Engineer: The target is an HTH gntR-type domain-containing protein from Burkholderiales.

Target sequence: MPPQPSQLFSIVPGSTDPIYRQLVDQVRRLVAGGQLAPGDALPSVREVALQLAVNPMTVSKAYGLLELEGLLERRRGIGMIVADRPAGRGGASAAGERLALLRPTLERAAREARELELDPDTVLSLFTTILKESP

Starting minibinder sequence: SEELEEELEELEEEDDILDEMHKALLRLFVRAEARFAGNPEMLARVYSIFRPLFERIWDAEDEVEERIREVAQQL

Co-folded model of the target and the binder:
Amino acid sequence: MPPQPSQLFSIVPGSTDPIYRQLVDQVRRLVAGGQLAPGDALPSVREVALQLAVNPMTVSKAYGLLELEGLLERRRGIGMIVADRPAGRGGASAAGERLALLRPTLERAAREARELELDPDTVLSLFTTILKESP
Amino acid sequence: SEELEEELEELEEEDDILDEMHKALLRLFVRAEARFAGNPEMLARVYSIFRPLFERIWDAEDEVEERIREVAQQL
Repeated sequence: MPPQPSQLFSIVPGSTDPIYRQLVDQVRRLVAGGQLAPGDALPSVREVALQLAVNPMTVSKAYGLLELEGLLERRRGIGMIVADRPAGRGGASAAGERLALLRPTLERAAREARELELDPDTVLSLFTTILKESP
Repeated sequence: SEELEEELEELEEEDDILDEMHKALLRLFVRAEARFAGNPEMLARVYSIFRPLFERIWDAEDEVEERIREVAQQL
């Protein structure tokens, strides 16, 4: 039986991350961590939307993005599954796979920087500083 | 039987067409959502327009996929 959406996903409604981004990131992490293996079925868009009380079009957007990047694929008679050939590994190094996990966070930061009309060089300088700070 | 094999081929063609329609609808929705980013009133209208269209596609996909499973089990 496929796992329940609440067993896979944890949505933070007040987060600055859009819900579709949270879903994308969580699928990526579950696959990278081995909790979702190639061939494993994901719950349907409607099941996720119902149990998490989120807009089903948002879930569809998240699944569609994951399908576009090749992490998920549609299988006839089943629905969405984890792809048998992990998409992030088509020619990418192990570091490239880890960078792909970070990409959604950086995309959000870039959007916010553009909304604040910040100069790209200033943003890069700030990010470099943040990377050098002790945790 | 030949009838079941023919039905399976037709169902698979329908499933392919529905998949293409689903992807096209998703692309349109994403563009509309992006166009009206920052405008909550217009976003609500985008959602209300697209929601029933997605629901029709999801219903059709579920029906076709279930029938594919039934026919395949009989073969």

Analyst: All structures and binding effects here are computed predictions, not laboratory measurements.

Engineer: Give me a call on changing the binder's lysine 23 to arginine, glutamate 33 to arginine and phenylalanine 54 to leucine: keep, cut, or indifferent?

Analyst: Cut; predicted binding worsens sharply. In the starting design, our template, Lys23 and Glu33 on helix 1 form salt bridges with the target's Glu67 and Lys61, while Phe54 on helix 2 rests against its Met57. The variant has no reliable placement. Arg33 might repel Lys61, but the three effects can't be separated.

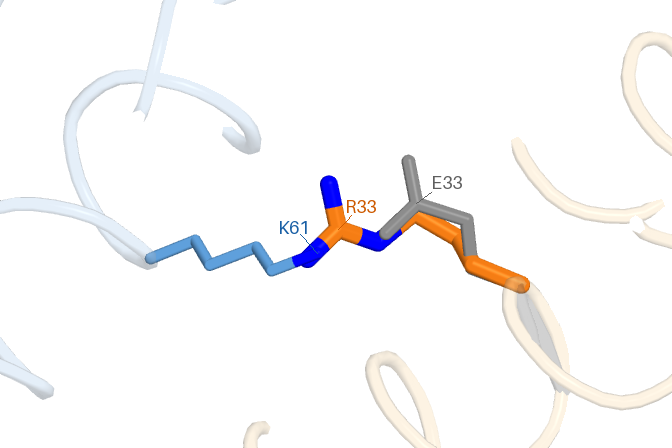
Glutamate 33 to arginine near the target's Lys61, overlaid on the earlier pose, with the old side chain gray, the new orange and target residues blue. In every panel, a dashed line is a polar contact in that particular model; some don't hold up in repeat predictions, and the text doesn't count them.

Engineer: Can a variant with aspartate 15 to threonine, glutamate 55 to tyrosine and arginine 69 to glutamate out-bind the template?

Analyst: No, it is predicted to fall short. Asp15 and Glu55 only graze the target's Arg76 and Arg46, while Arg69 hydrogen-bonds to the backbone of its Gly77. Glutamate can't donate that bond, but the variant's position is too uncertain to assign blame.

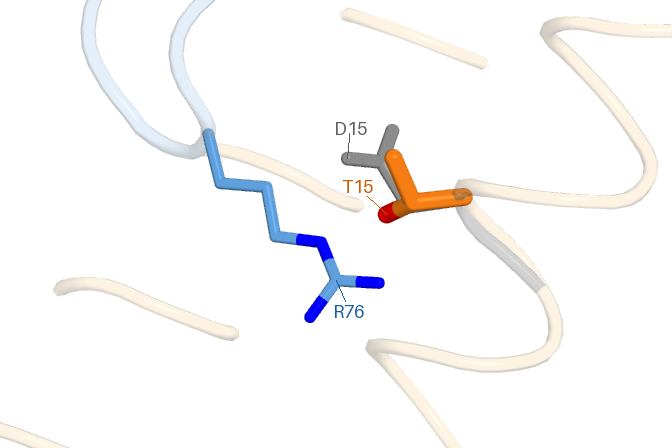
Aspartate 15 to threonine beside the target's Arg76, overlaid on the earlier pose.

Engineer: Is the effect of phenylalanine 50 to proline on affinity positive, negative, or null?

Analyst: Negative in the prediction, with no dependable bound arrangement. Phe50 only brushes the target's Met57, but it sits within helix 2. Proline lacks the backbone hydrogen a helix needs, so it may distort the scaffold.

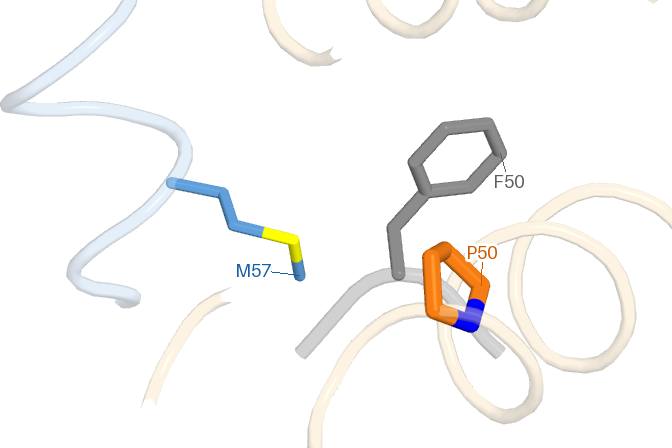
Phenylalanine 50 to proline near the target's Met57, overlaid on the earlier pose.

Engineer: Keep or cut aspartate 16 to tryptophan, phenylalanine 50 to tyrosine and glutamate 55 to glutamine?

Analyst: Cut; computed binding is much worse, and the docking is unresolved. Asp16 on helix 1 pairs with the target's Arg76, whereas the other two positions hardly reach the target. Losing that salt bridge is a plausible cause, though it isn't isolated here.

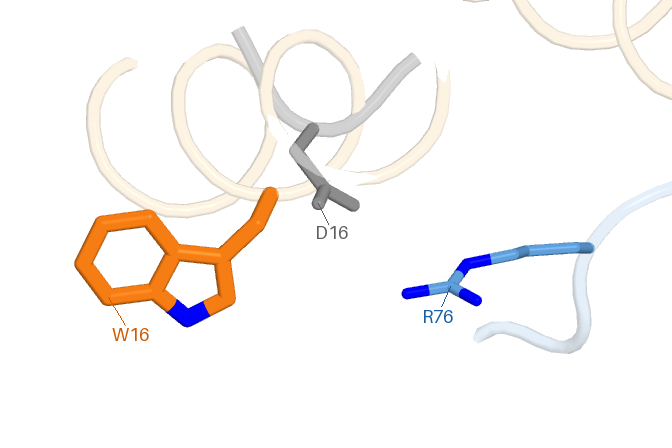
Aspartate 16 to tryptophan beside the target's Arg76.

Engineer: Can the tryptophan 58 to aspartate variant beat the template?

Analyst: No, it is expected to fall far short. Trp58 on helix 2 lies against the target's Val45, Arg46 and Pro56, and has a backbone hydrogen bond with Arg46. With aspartate, no convincing complex emerges. A small, charged group probably can't cover that partly nonpolar patch as a broad ring does.

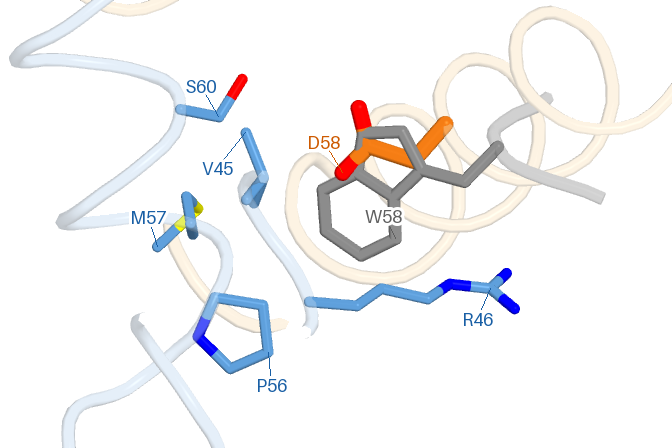
Tryptophan 58 to aspartate among the target's Val45, Arg46, Pro56, Met57 and Ser60.

Engineer: What is the effect of glutamate 65 to arginine on affinity?

Analyst: Positive, as modelled, so this variant becomes the template. Glu65 on helix 2 forms a salt bridge with the target's Arg74 and touches its Gly77. Arg65 keeps the Gly77 contact but puts a like charge near Arg74, and the binder's Trp58 loses its hydrogen bond. These contacts don't explain the gain.

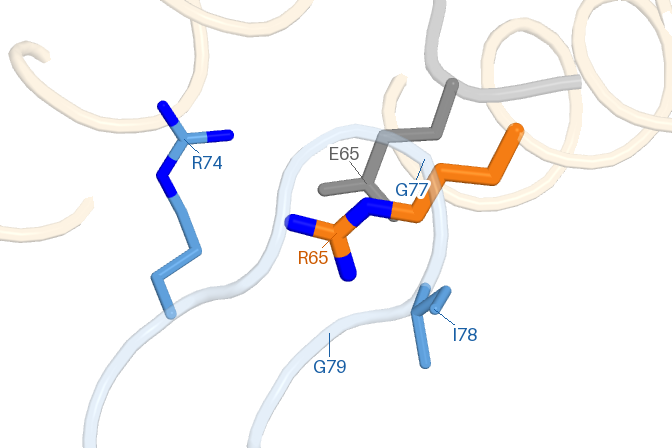
Glutamate 65 to arginine near the target's Arg74, Gly77, Ile78 and Gly79.

Engineer: Your call on tyrosine 47 to methionine, phenylalanine 54 to glutamine and arginine 65 to valine?

Analyst: Cut; predicted binding drops steeply. Tyr47 and Phe54 on helix 2 both press against the target's Met57, and Arg65 meets its Gly77. The variant can't be placed with confidence. Removing two rings from around a hydrophobic methionine could be costly, but Val65 may contribute too.

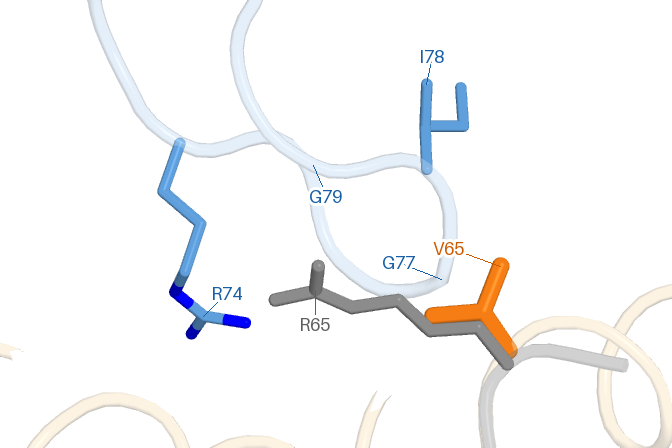
Arginine 65 to valine near the target's Arg74, Gly77 and Ile78, overlaid on the earlier pose.

Engineer: Can aspartate 19 to phenylalanine, histidine 22 to tyrosine and alanine 72 to tryptophan together out-bind the template?

Analyst: Yes, by a wide predicted margin, and all three enter the template. On helix 1, Asp19 pairs with the target's Arg74 but sits near its negatively charged Glu67. Phe19 still lies against Arg74, giving up the salt bridge and shedding the like-charge contact. Tyr22 keeps histidine's hydrogen bond to the target's Ser60 and adds packing there. Position 72 has no steady target contact either way.

Elsewhere, the binder's Asp16 settles against the target's Arg76, Trp58 regains its hydrogen bond, and Arg65 bonds to the backbone of the target's Ile78, although the binder's Ile68 leaves Gly77. The helix 1 rings plausibly improve the fit, but no single replacement can take the credit.

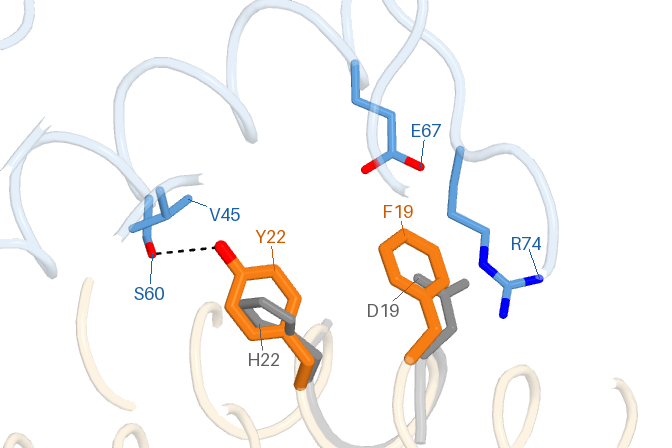
Aspartate 19 to phenylalanine and histidine 22 to tyrosine, with the target's Val45, Ser60, Glu67 and Arg74.

Engineer: Is aspartate 59 to lysine positive, negative, or null?

Analyst: Strongly negative for computed affinity. Asp59 on helix 2 forms a salt bridge with the target's Arg46, which Lys59 scarcely reaches. The binder's Glu55 also loses its bridge to Arg46, and Trp58 and Arg65 lose their hydrogen bonds. Reversing the charge seems to disrupt an acidic cluster around that arginine.

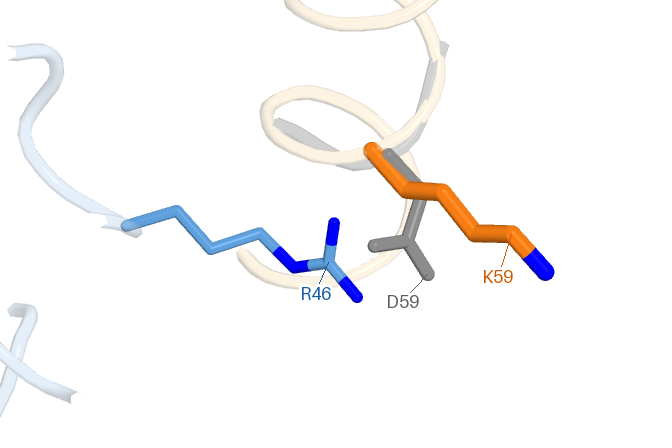
Aspartate 59 to lysine beside the target's Arg46, with the old binder overlaid on the new pose.

Engineer: Keep, cut, or indifferent on arginine 51 to tryptophan?

Analyst: Cut; modelled binding worsens. Arg51 on helix 2 lies along the target's Pro56 and Met57. Trp51 keeps both contacts and adds the target's Asn55, while the binder's Trp58 loses its hydrogen bond. The rigid ring may fit less well than a flexible chain, though the contacts don't settle it.

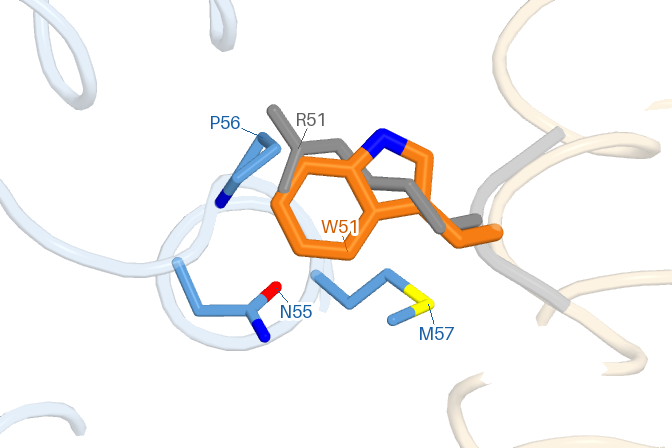
Arginine 51 to tryptophan beside the target's Asn55, Pro56 and Met57.

Engineer: Can the aspartate 16 to histidine variant out-bind the template?

Analyst: No, the prediction puts it far behind, without a trustworthy binding position. In this template, Asp16 bridges to both Arg74 and Arg76 of the target. Mostly neutral histidine can't replace those charge pairs. This lone replacement suggests the acid matters, which fits the earlier variant containing Trp16.

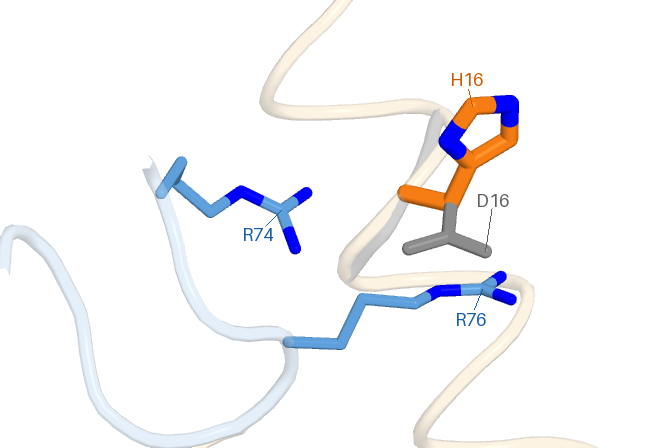
Aspartate 16 to histidine near the target's Arg74 and Arg76.

Engineer: Which way does tryptophan 58 to glutamate move affinity?

Analyst: Far downward, as predicted. Glu58 gains a salt bridge with the target's Arg46 but gives up the ring's packing against Val45, Arg46 and Pro56. The binder's Arg51 also comes off the target's Pro56 and Met57, and Glu55 loses its bridge. As with aspartate, charge appears a poor substitute for surface coverage.

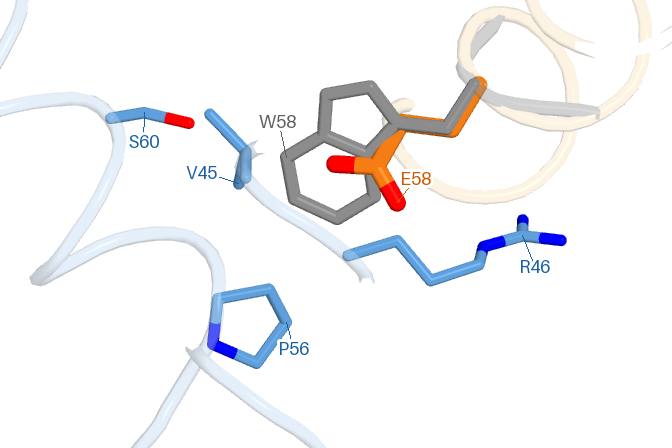
Tryptophan 58 to glutamate among the target's Val45, Arg46, Pro56 and Ser60, with the old binder overlaid on the new pose.

Engineer: Give me a call on tyrosine 47 to isoleucine.

Analyst: Indifferent; expected binding is flat, so Tyr47 stays. Isoleucine contacts the target's Met57 as tyrosine does, suggesting that a nonpolar side chain suffices without a ring. The binder's Trp58 loses its hydrogen bond here too, so that bond alone seems not to decide outcomes.

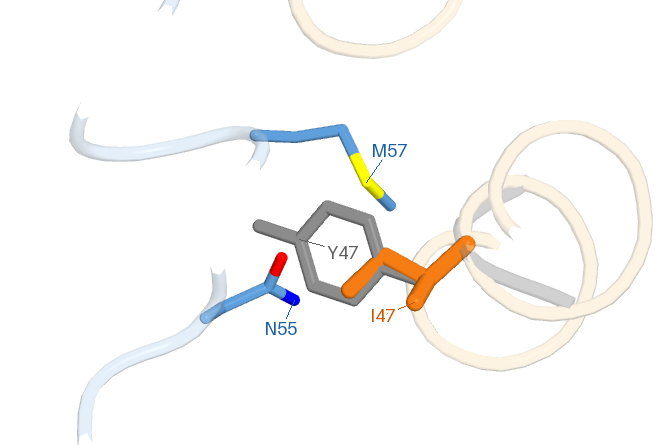
Tyrosine 47 to isoleucine near the target's Asn55 and Met57.

Engineer: Can a variant with aspartate 15 to glutamate, asparagine 39 to aspartate and tryptophan 58 to tyrosine beat the template?

Analyst: No, it roughly ties in the prediction, and the template stands. Glu15 keeps Asp15's current salt bridge to the target's Arg74 and hydrogen bond to Gly77, trading a backbone bond with Arg74 for contact with Arg76. Loop position 39 has no steady target contact. Tyr58 covers the same three target residues as tryptophan, and hydrogen-bonds to Ser60 and the Pro56 backbone instead of Arg46. Another aromatic thus seems tolerated, although the replacements could offset one another.

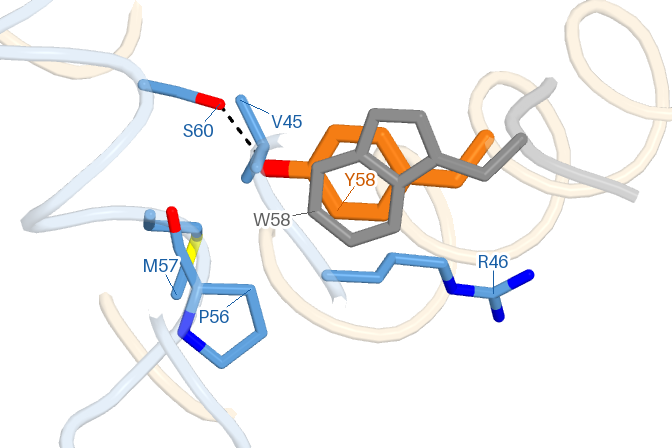
Tryptophan 58 to tyrosine among the target's Val45, Arg46, Pro56, Met57 and Ser60.

Engineer: Is phenylalanine 29 to tyrosine positive, negative, or null?

Analyst: Essentially null for computed affinity, so Phe29 remains. Either ring on helix 1 rests against the target's Met57, and the added hydroxyl finds no target partner. The binder's Asp16 loses its packing against the target's Arg76, without evident cost.

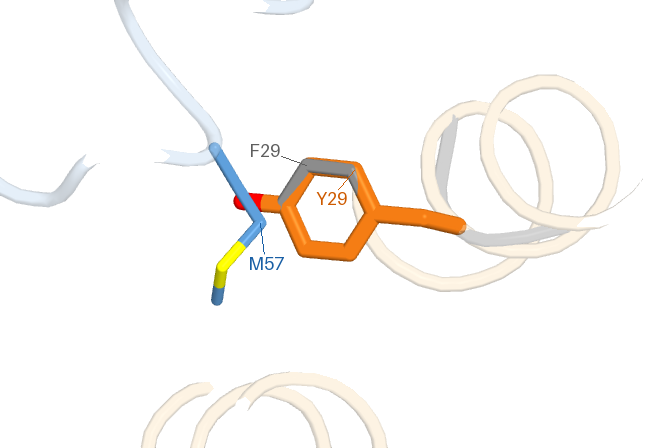
Phenylalanine 29 to tyrosine beside the target's Met57, with the old binder overlaid on the new pose.

Engineer: Keep or cut phenylalanine 19 to tyrosine, tryptophan 58 to isoleucine and arginine 65 to valine?

Analyst: Cut; predicted binding is far weaker. Tyr19 stays against the target's Arg74 and adds a hydrogen bond to its Glu67. But Ile58 reaches only the target's Val45, losing Arg46 and Pro56, and Val65 keeps Gly77 while losing Ile78. The shorter side chains probably leave too much uncovered, though their shares are unknown.

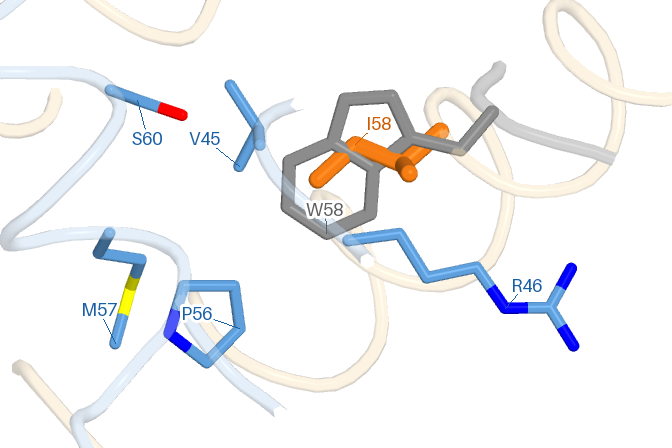
Tryptophan 58 to isoleucine among the target's Val45, Arg46, Pro56, Met57 and Ser60.

Engineer: Can leucine 26 to glycine, phenylalanine 29 to lysine and tyrosine 47 to phenylalanine out-bind the template?

Analyst: No, the variant is modelled as much worse, and where it sits is unclear. Leu26 contacts the target's Ser60, while Phe29 and Tyr47 meet its Met57. Glycine removes a side chain and can loosen helix 1, and lysine brings charge to a nonpolar contact. Either seems a likelier cause than the conservative Phe47.

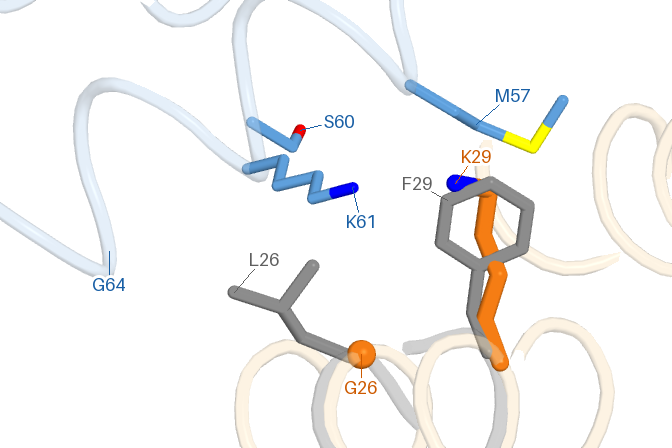
Leucine 26 to glycine and phenylalanine 29 to lysine near the target's Met57, Ser60, Lys61 and Gly64, overlaid on the earlier pose.

Engineer: What is the effect of leucine 26 to serine?

Analyst: Strongly negative for predicted affinity. Leu26 sits against the target's Ser60, which Ser26 hardly reaches, and the binder's Trp58 loses its hydrogen bond. Together with the glycine variant, this suggests position 26 needs nonpolar bulk, even opposite a polar residue.

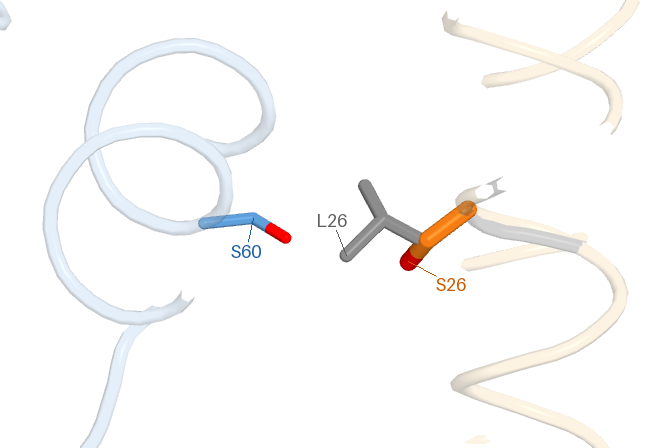
Leucine 26 to serine beside the target's Ser60, with the old binder overlaid on the new pose.

Engineer: Which design comes out best overall?

Analyst: The one carrying aspartate 19 to phenylalanine, histidine 22 to tyrosine, glutamate 65 to arginine and alanine 72 to tryptophan. Its predicted binding is far better than the starting design's, and its interface is confidently modelled.

Final sequence: SEELEEELEELEEEDDILFEMYKALLRLFVRAEARFAGNPEMLARVYSIFRPLFERIWDAEDEVRERIREVWQQL

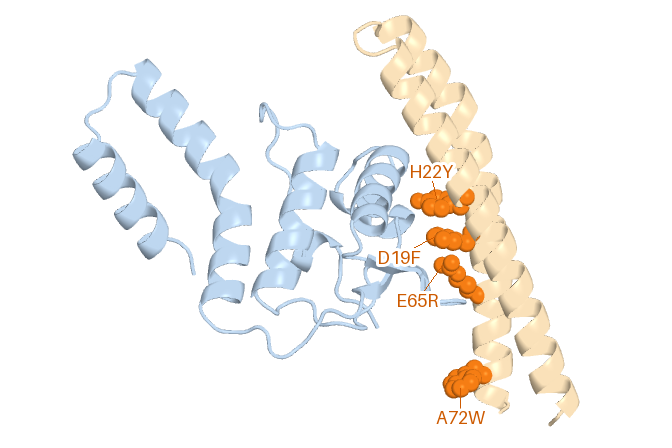
The whole final complex, with the target pale blue, the binder pale orange and side chains that differ from the start as orange spheres.

Engineer: What does this target want from a binder?

Analyst: The predictions favor acids facing its arginines and nonpolar coverage between them. The binder's Asp16, alongside Glu12 and Asp15, serves the target's Arg74 and Arg76, while Asp59, alongside Glu55 and Asp62, serves its Arg46. Position 58 favors a large aromatic over the target's Val45, Arg46 and Pro56.

The binder's Phe29, Tyr47, Arg51 and Phe54 surround the target's Met57, with tyrosine tolerated at 29 and isoleucine at 47. Leu26 and Tyr22 cover the target's Ser60, and Phe19 meets its Arg74, though Phe19, Tyr22 and Trp72 are supported only as a set. Arginine is favored over glutamate at 65, despite the nearby like charge.

The predictions argue against removing the acid at 16, reversing the charge at 59, shrinking Leu26, and placing an acid at 58, proline at 50 or tryptophan at 51. An added contact or salt bridge does not by itself mean better predicted binding.